The target is a bAvd-like domain-containing protein, possibly a single domain of it, and the binder is a three-helix minibinder. The site is almost entirely helical, with a hydrophobic middle bordered by polar and charged side chains.

Target sequence: MGQQRRYDDRPRGNPETDEGRDQRSGLIILQKTKDAMKYLYTSWVKYPRSEKLGFVSDYKKCLFQFLIYIITAQKKYYKKTTLQDADVQLELLRLFNDLSYDMRFIDEKRYQLISERLNEIGRLLGGWIKSQKETSTTNGK

Starting binder: MNLLLESIKILESFINEFAKSNDSDDAKKLLKKLKALRDLAEDGDDDDNDKKFHKLAQEIAPDMMKFFEKEEKKNQ

Predicted structure:
Amino acid sequence: MGQQRRYDDRPRGNPETDEGRDQRSGLIILQKTKDAMKYLYTSWVKYPRSEKLGFVSDYKKCLFQFLIYIITAQKKYYKKTTLQDADVQLELLRLFNDLSYDMRFIDEKRYQLISERLNEIGRLLGGWIKSQKETSTTNGK
Amino acid sequence: MNLLLESIKILESFINEFAKSNDSDDAKKLLKKLKALRDLAEDGDDDDNDKKFHKLAQEIAPDMMKFFEKEEKKNQ
């Protein structure tokens, strides 16, 4: 601990660590997803009963897989692939929202509200993905 | 400050909000697994802890799906 000061180029005085930033990014995405879930859950209650075991169930599975990928990415050091998997789930959530409107399960106001929430989440996730260090191909043999 | 703990609490709040309608044993089991995940998040920064965390998170996803399938049956 009291050994020499400089042997490598490790920076000091960084106000936020990479791990801290990653945890903050994941938390914000989860908070926004919780806000979106309020609209989704109240909408799903009103879907036709015949859709609740299939369409709504698949919609929910997609949402919870998204949440798990986000939490997993907060814990992992090399997380770009996990974040990309989350992004695929987000694109499926957009498809479920589009189909819900096209099939008239939700009205235009509800569709726009959910779309705006998913777009906000997408911008946050996209920024998080862009901030990730690339895995070196020479390192990852 | 461990913001991962707050993230897991958000997931718990989803389950708590839905479980109040039936007081199900599946909800209690799921919340117990989420508490275990939170404990791993609080404890760990080594490879063994990360492996346990990832394994438990992968178990929780299908448990959540199964819980919501049962909730949908009750709403029919």

All structures and binding outcomes here are computed predictions, not measurements.

At the start, binder helix 1 lays Leu11, Phe14 and Phe18 across target Met37, Phe64, Leu67 and Ile71, while helix 3 runs from target Lys75 to Lys60 and Lys61. Each design adds substitutions to the best design so far, and they are carried forward only if predicted binding improves.

The first design is Asp50Asn/Glu72Lys, in helix 3. Asp50 forms a salt bridge with target Lys75, and Glu72 forms one with target Lys60. According to the structural model, the pair decreases binding. Asn50 hydrogen-bonds to Lys75 instead, and Lys72 turns to the backbone of target Lys52 and Leu53. Trading salt bridges for hydrogen bonds may explain the loss, though the cost cannot be divided between the positions.

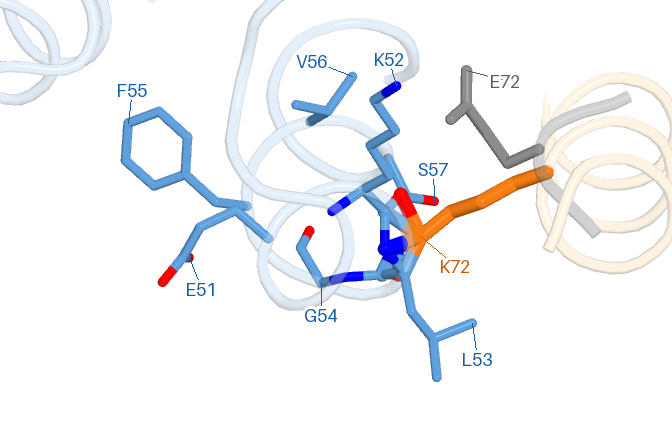
Glu72Lys near target Lys52, Leu53 and Ser57, with the old side chain gray, the new one orange and target residues blue. Dashes in these pictures mark polar contacts in a single prediction; some don't hold up in repeat predictions, and the text doesn't count them.

Phe14Tyr/Ile60Val alters a helix 1 ring lying against target Lys34, Met37, Phe64 and Leu67, and a helix 3 contact with target Ile68. With these substitutions, the complex is expected to be less stable. Val60 still reaches Ile68, while Tyr14 gains target Tyr41 but leaves Lys34 and Leu67. The added hydroxyl may sit poorly in this largely nonpolar patch.

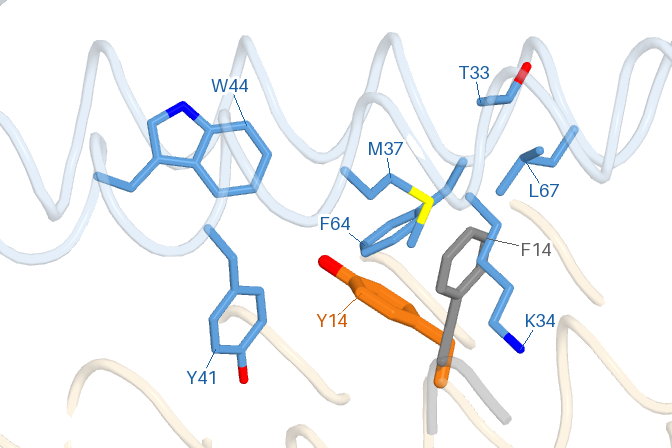
Phe14Tyr among target Lys34, Met37, Tyr41, Phe64 and Leu67.

Next comes Leu4Thr/Asn49Trp. Leu4, in helix 1, rests on target Gln74 and Lys75, and Asn49, in helix 3, hydrogen-bonds to that lysine. Carrying both changes, the binder is predicted to be far weaker than the starting design. It has no reliable placement on the target, so the new contacts are unknown. A shorter side chain at 4 could lose packing, and a bulky one at 49 could crowd Lys75.

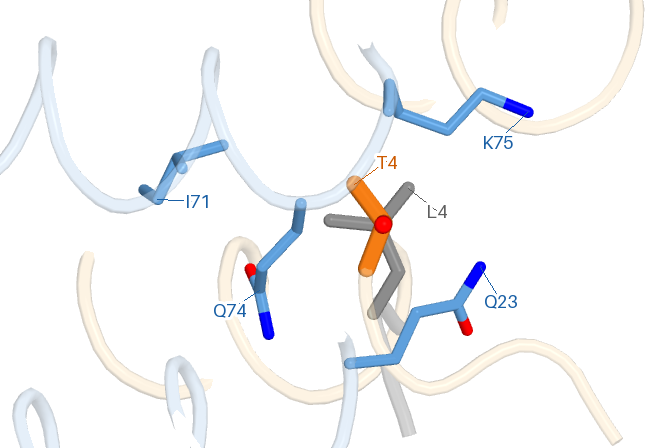
Leu4Thr beside target Gln23, Ile71, Gln74 and Lys75.

Phe14Asn/Leu37Phe replaces the ring beside target Met37 and Phe64, along with a helix 2 leucine that grazes target Ile71. The prediction: a much worse binder. The bound arrangement becomes uncertain. Small, polar asparagine probably cannot supply the hydrophobic surface of phenylalanine, although binder Phe37 may contribute to the loss.

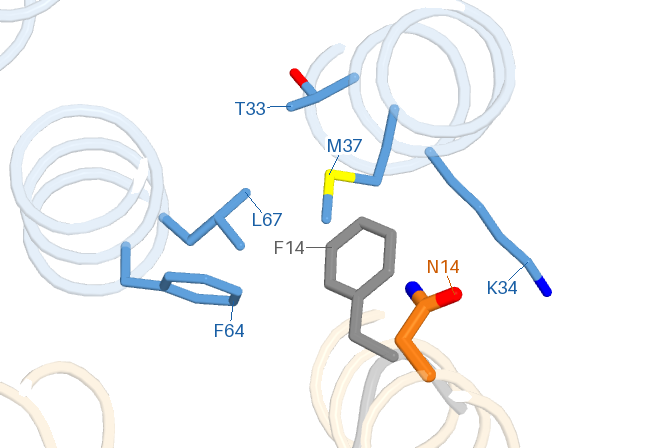
Phe14Asn, with the variant laid onto the earlier design's pose, near target Met37, Phe64 and Leu67.

In Leu30Thr/Ala57Leu, the helix 2 leucine has no lasting contact with the target, and the helix 3 alanine only brushes target Ile68 and Thr72. Against the starting design, this variant wins on predicted affinity, and both substitutions are kept. Leu57 nestles against target Ile68, Ile71 and Thr72, and binder Leu11 gains target Phe64, though binder Ile60 leaves Ile68. Since Thr30 stays out of the interface, the likelier cause is leucine filling space that alanine left empty.

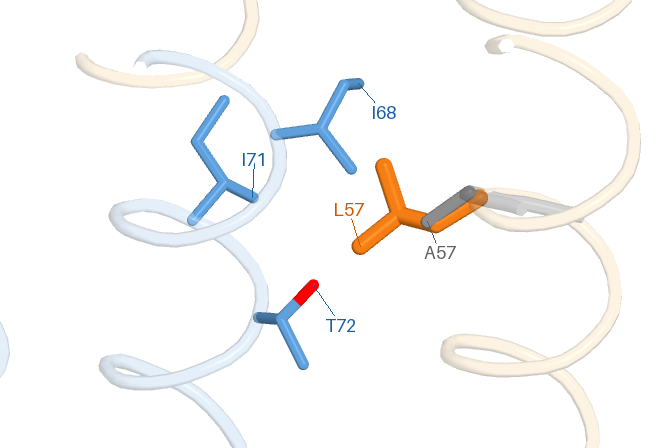
Ala57Leu with target Ile68, Ile71 and Thr72.

Phe18Pro/Asp50Ser follows. Phe18 now lies against target Met37, Trp44 and Lys60, while Asp50 still pairs with target Lys75. In the model, these substitutions sharply decrease binding. Pro18 makes no consistent contact, and Ser50 scarcely reaches the lysine. Both an aromatic contact and a salt bridge are gone, and proline, which lacks a backbone amide hydrogen, may also unsettle helix 1.

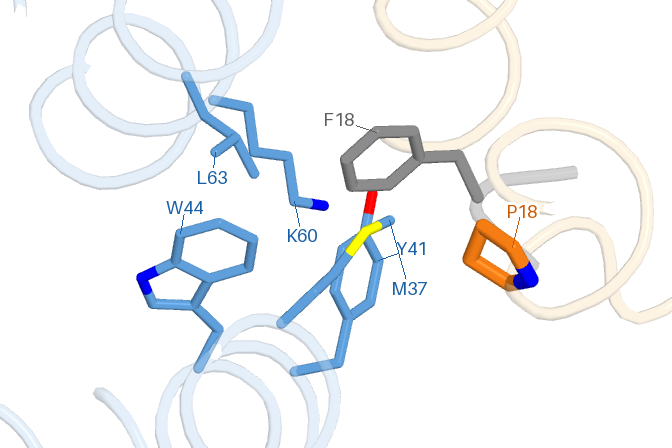
Phe18Pro near target Met37, Trp44 and Lys60.

Phe18Tyr/Lys73Thr changes the same ring and a helix 3 lysine that skims target Leu53. If the binder acquires both, the modelled complex is less stable. Tyr18 leans on target Tyr41 in place of Met37, Trp44 and Lys60, and Thr73 is out of contact. As at position 14, a hydroxyl seems to draw the ring away from its former partners.

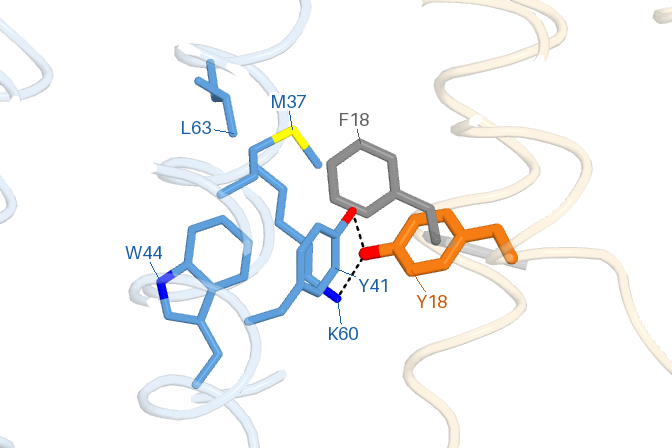
Phe18Tyr with target Met37, Tyr41, Trp44 and Lys60.

The next design is Phe14Trp/Leu57Asn. Phe14 currently touches target Thr33, Lys34, Met37 and Leu67, and Leu57 covers target Ile68, Ile71 and Thr72. This binder is expected to be much weaker than the best design so far. Asn57 hydrogen-bonds to Thr72 but gives up both isoleucines, and Trp14 exchanges Thr33 and Leu67 for target Phe64. Binder Leu11 and Phe18 also lose packing, suggesting that the larger ring displaces its neighbors, while the hydrogen bond probably repays little of the hydrophobic contact lost at 57.

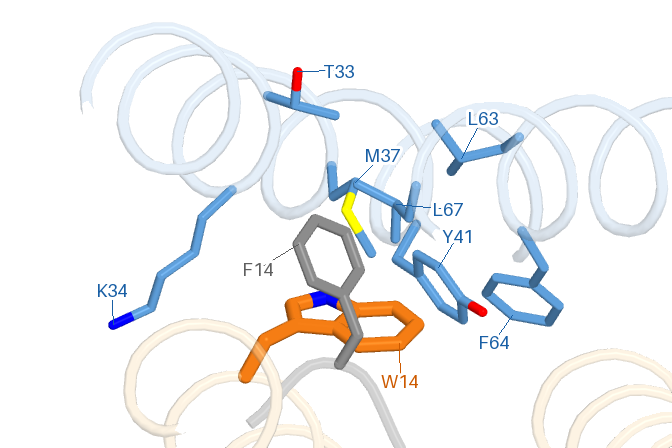
Phe14Trp among target Lys34, Met37, Phe64 and Leu67.

Asp50Glu/Phe53Ile involves the salt bridge to target Lys75 and a helix 3 ring resting on target Ile71 and Lys75. The computed result: a far worse binder. Both new side chains touch Lys75, but Glu50 makes no salt bridge and Ile53 misses Ile71. Preserving charge or hydrophobicity is apparently not enough when length and shape change.

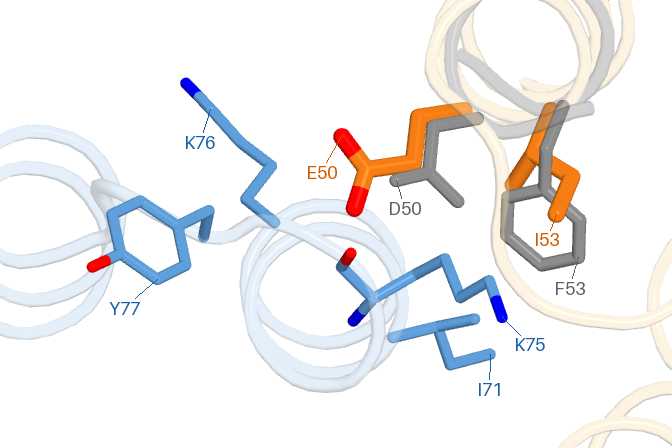
Asp50Glu/Phe53Ile beside target Ile71 and Lys75.

Phe14Leu/Glu17Arg lies within helix 1, where Phe14 spans target Thr33, Lys34, Met37 and Leu67, and Glu17 just reaches target Tyr41. Against the best design so far, the variant loses heavily on predicted affinity. Leu14 retains only Met37, and Arg17 brushes target Lys38 and Tyr41. Leucine probably underfills the ring's space, and arginine may be unwelcome near a lysine.

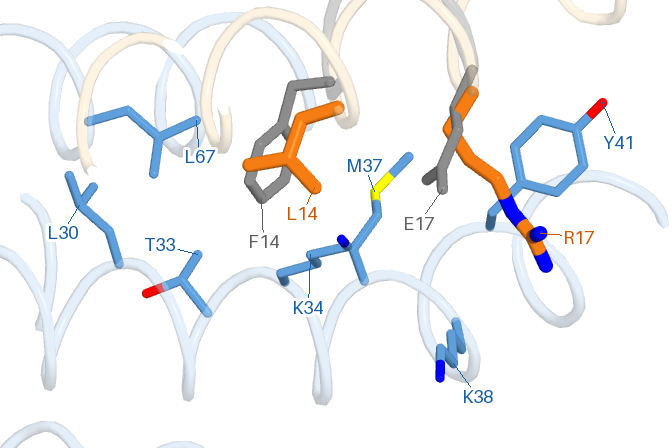
Phe14Leu/Glu17Arg with target Lys34, Met37, Lys38, Tyr41 and Leu67.

Ser13Ala/Phe53Arg replaces a helix 1 serine in light contact with target Lys34 and the ring over target Ile71 and Lys75. According to the model, this greatly decreases binding. No dependable arrangement of the complex emerges. Arginine is the more plausible cause, since it would put positive charge next to Lys75 where a nonpolar ring used to lie.

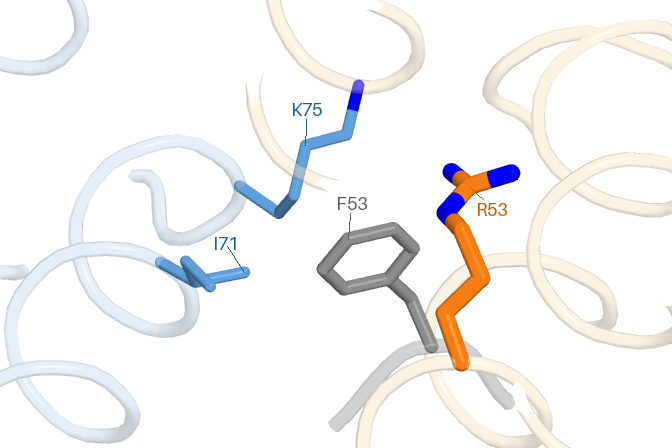
Phe53Arg near target Ile71 and Lys75.

In Leu4Gln/Gly44Glu, the leucine sits against target Gln74, and the glycine, in a loop, grazes target Lys75. Given these substitutions, the complex is predicted to be far less stable. Gln4 hydrogen-bonds to Gln74 and the backbone of target Ile71, while Glu44 finds no regular partner. The contacts do not readily explain so large a loss. Stripping water from glutamine may be costly, or the loop may need glycine's flexibility.

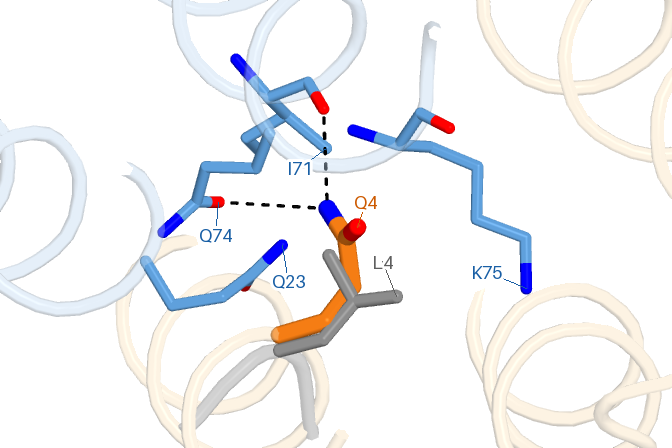
Leu4Gln with target Ile71, Gln74 and Lys75.

Leu3Phe/Glu72Lys changes opposite ends of the interface. Leu3, in helix 1, lies on target Gln23, Arg24 and Leu27, and Glu72 touches target Lys52, Leu53 and Ser57 while pairing with Lys60. Carrying both, the binder is predicted to be stronger, and it becomes the best design so far. Phe3 offers the same partners a broader surface, and Lys72 forms a salt bridge with target Asp58. Glu72Lys also appeared in the first design, which lacked that bridge and fared worse, so its value may depend on context, or Phe3 may supply the gain.

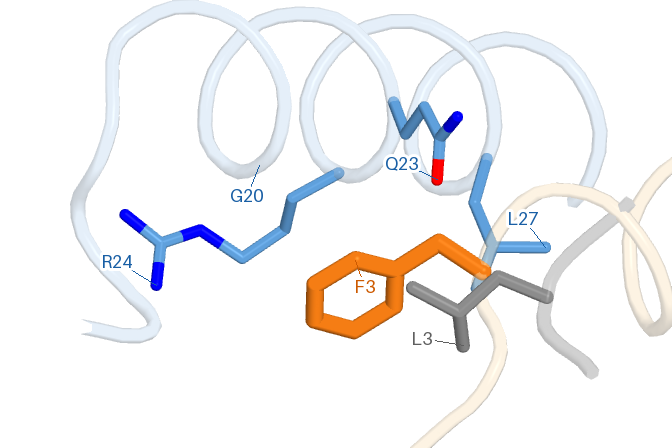
Leu3Phe beside target Gln23, Arg24 and Leu27.

Phe3Glu/Glu71Phe replaces that new ring and a helix 3 glutamate now paired with target Lys60. The prediction: a far worse binder. Glu3 keeps the ring's neighbors and adds a salt bridge to target Arg24, but Phe71 hardly meets Lys60. The new ion pair probably cannot make up for losing both the old one and the aromatic surface at 3.

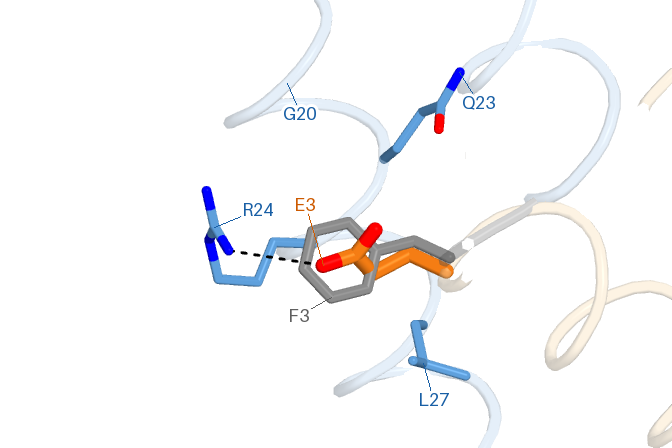
Phe3Glu beside target Gln23, Arg24 and Leu27.

Leu11Ser/Phe14Glu alters the middle of helix 1. Leu11 contacts target Phe64, Leu67 and Ile71, and Phe14 contacts target Thr33, Lys34, Met37, Leu63 and Leu67. Against the best design so far, the variant loses by a wide margin on computed affinity. Its position on the target is unresolved, probably because two polar side chains now face the hydrophobic center of the site.

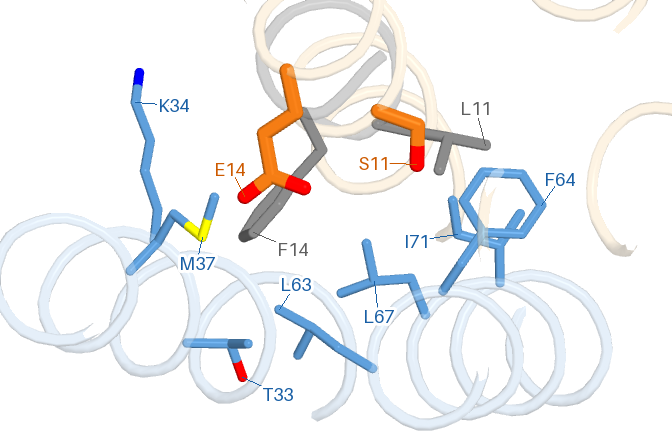
Leu11Ser/Phe14Glu, with the variant laid onto the earlier design's pose, near target Met37, Phe64, Leu67 and Ile71.

In Ile8Val/Glu69Asn, the helix 1 isoleucine skims target Ile71, and the helix 3 glutamate forms a salt bridge with target Lys61. The model indicates that the pair decreases binding. Val8 falls out of contact, Asn69 only brushes target Ser57 and Lys61, and binder Lys72 loses its bridge to target Asp58. Weaker charge pairing along helix 3 is the likely reason.

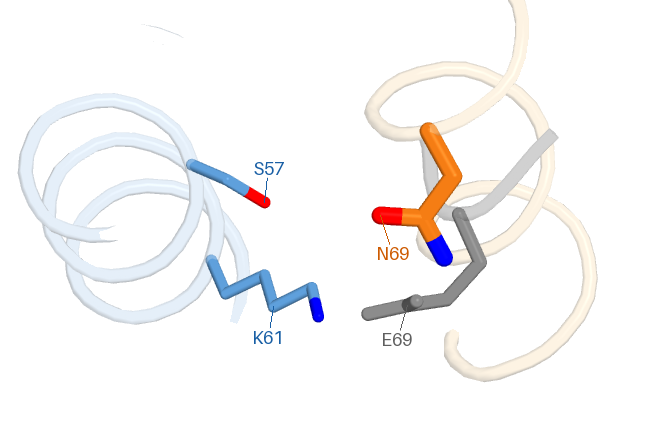
Glu69Asn, with the old binder laid onto the new pose, near target Ser57 and Lys61.

Ser21Asp/Ala61Arg changes a loop serine with no regular target partner and a helix 3 alanine that touches target Ile68. With both in place, the complex is expected to be more stable, and they are carried forward. Arg61 lies along target Gln65, binder Ile60 gains target Phe64, and binder Phe18 shifts from Phe64 to target Leu63. Arginine's long side chain may improve the packing, although an indirect effect of Asp21, which stays off the target, cannot be excluded.

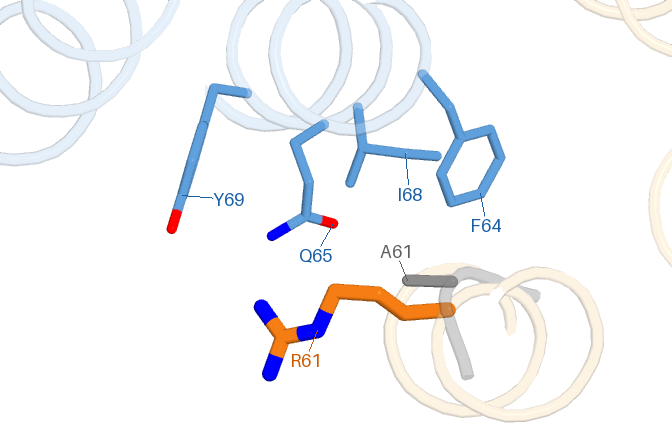
Ala61Arg with target Phe64, Gln65 and Ile68.

Phe3Tyr/Glu17Asp modifies the ring on target Gln23, Arg24 and Leu27, and a glutamate now resting on target Met37. Carrying these, the binder is predicted to bind about as well as the best design so far, so neither is kept. Tyr3 holds the same partners, while Asp17 only grazes target Met37 and Tyr41. Position 3 seems to tolerate a hydroxyl, perhaps because it lies at the polar edge of the site.

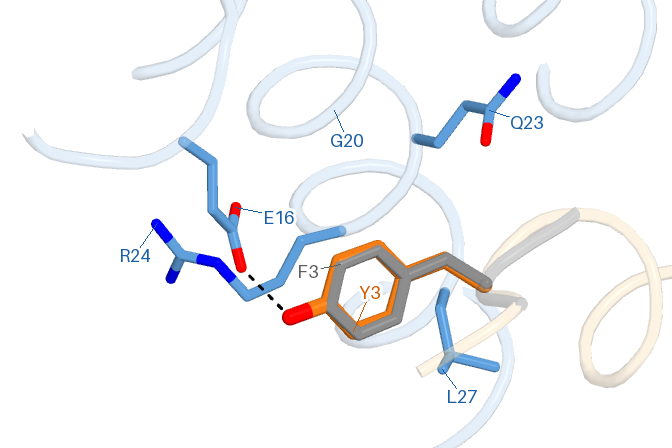
Phe3Tyr beside target Gln23, Arg24 and Leu27.

The best design overall carries Leu3Phe/Ser21Asp/Leu30Thr/Ala57Leu/Ala61Arg/Glu72Lys. It is predicted to bind far better than the starting design, and its interface is modelled with confidence.

Final binder: MNFLLESIKILESFINEFAKDNDSDDAKKTLKKLKALRDLAEDGDDDDNDKKFHKLLQEIRPDMMKFFEKEKKKNQ

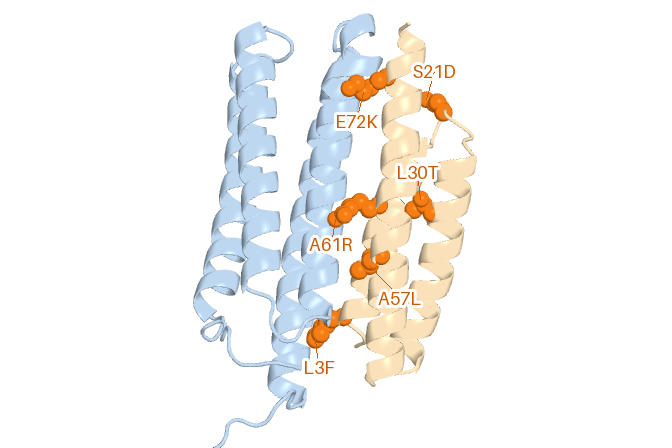
The whole final complex, with the target pale blue, the binder pale orange and side chains that differ from the start shown as orange spheres.

For this target, the predictions favor a closely fitted hydrophobic center, although substitutions always came in pairs and each position's role is inferred. On binder helix 1, that means Leu11, Phe14 and Phe18 against target Met37, Leu63, Phe64, Leu67 and Ile71, with an aromatic ring at 3 and leucine at 4. On helix 3, it means Phe53 and Leu57 over target Ile71, with room for a long side chain such as arginine at 61. Around this center, they favor matched charges: binder Asp50, Glu69, Glu71 and Lys72 facing target Lys75, Lys61, Lys60 and Asp58, respectively.

The same predictions argue against polar or charged side chains at binder positions 11, 14, 53 and 57, proline or tyrosine at 18, and removing the acids that pair with the target's lysines. Even conservative substitutions deserve caution, since every design that replaces Phe14 or Asp50 is predicted to bind less well.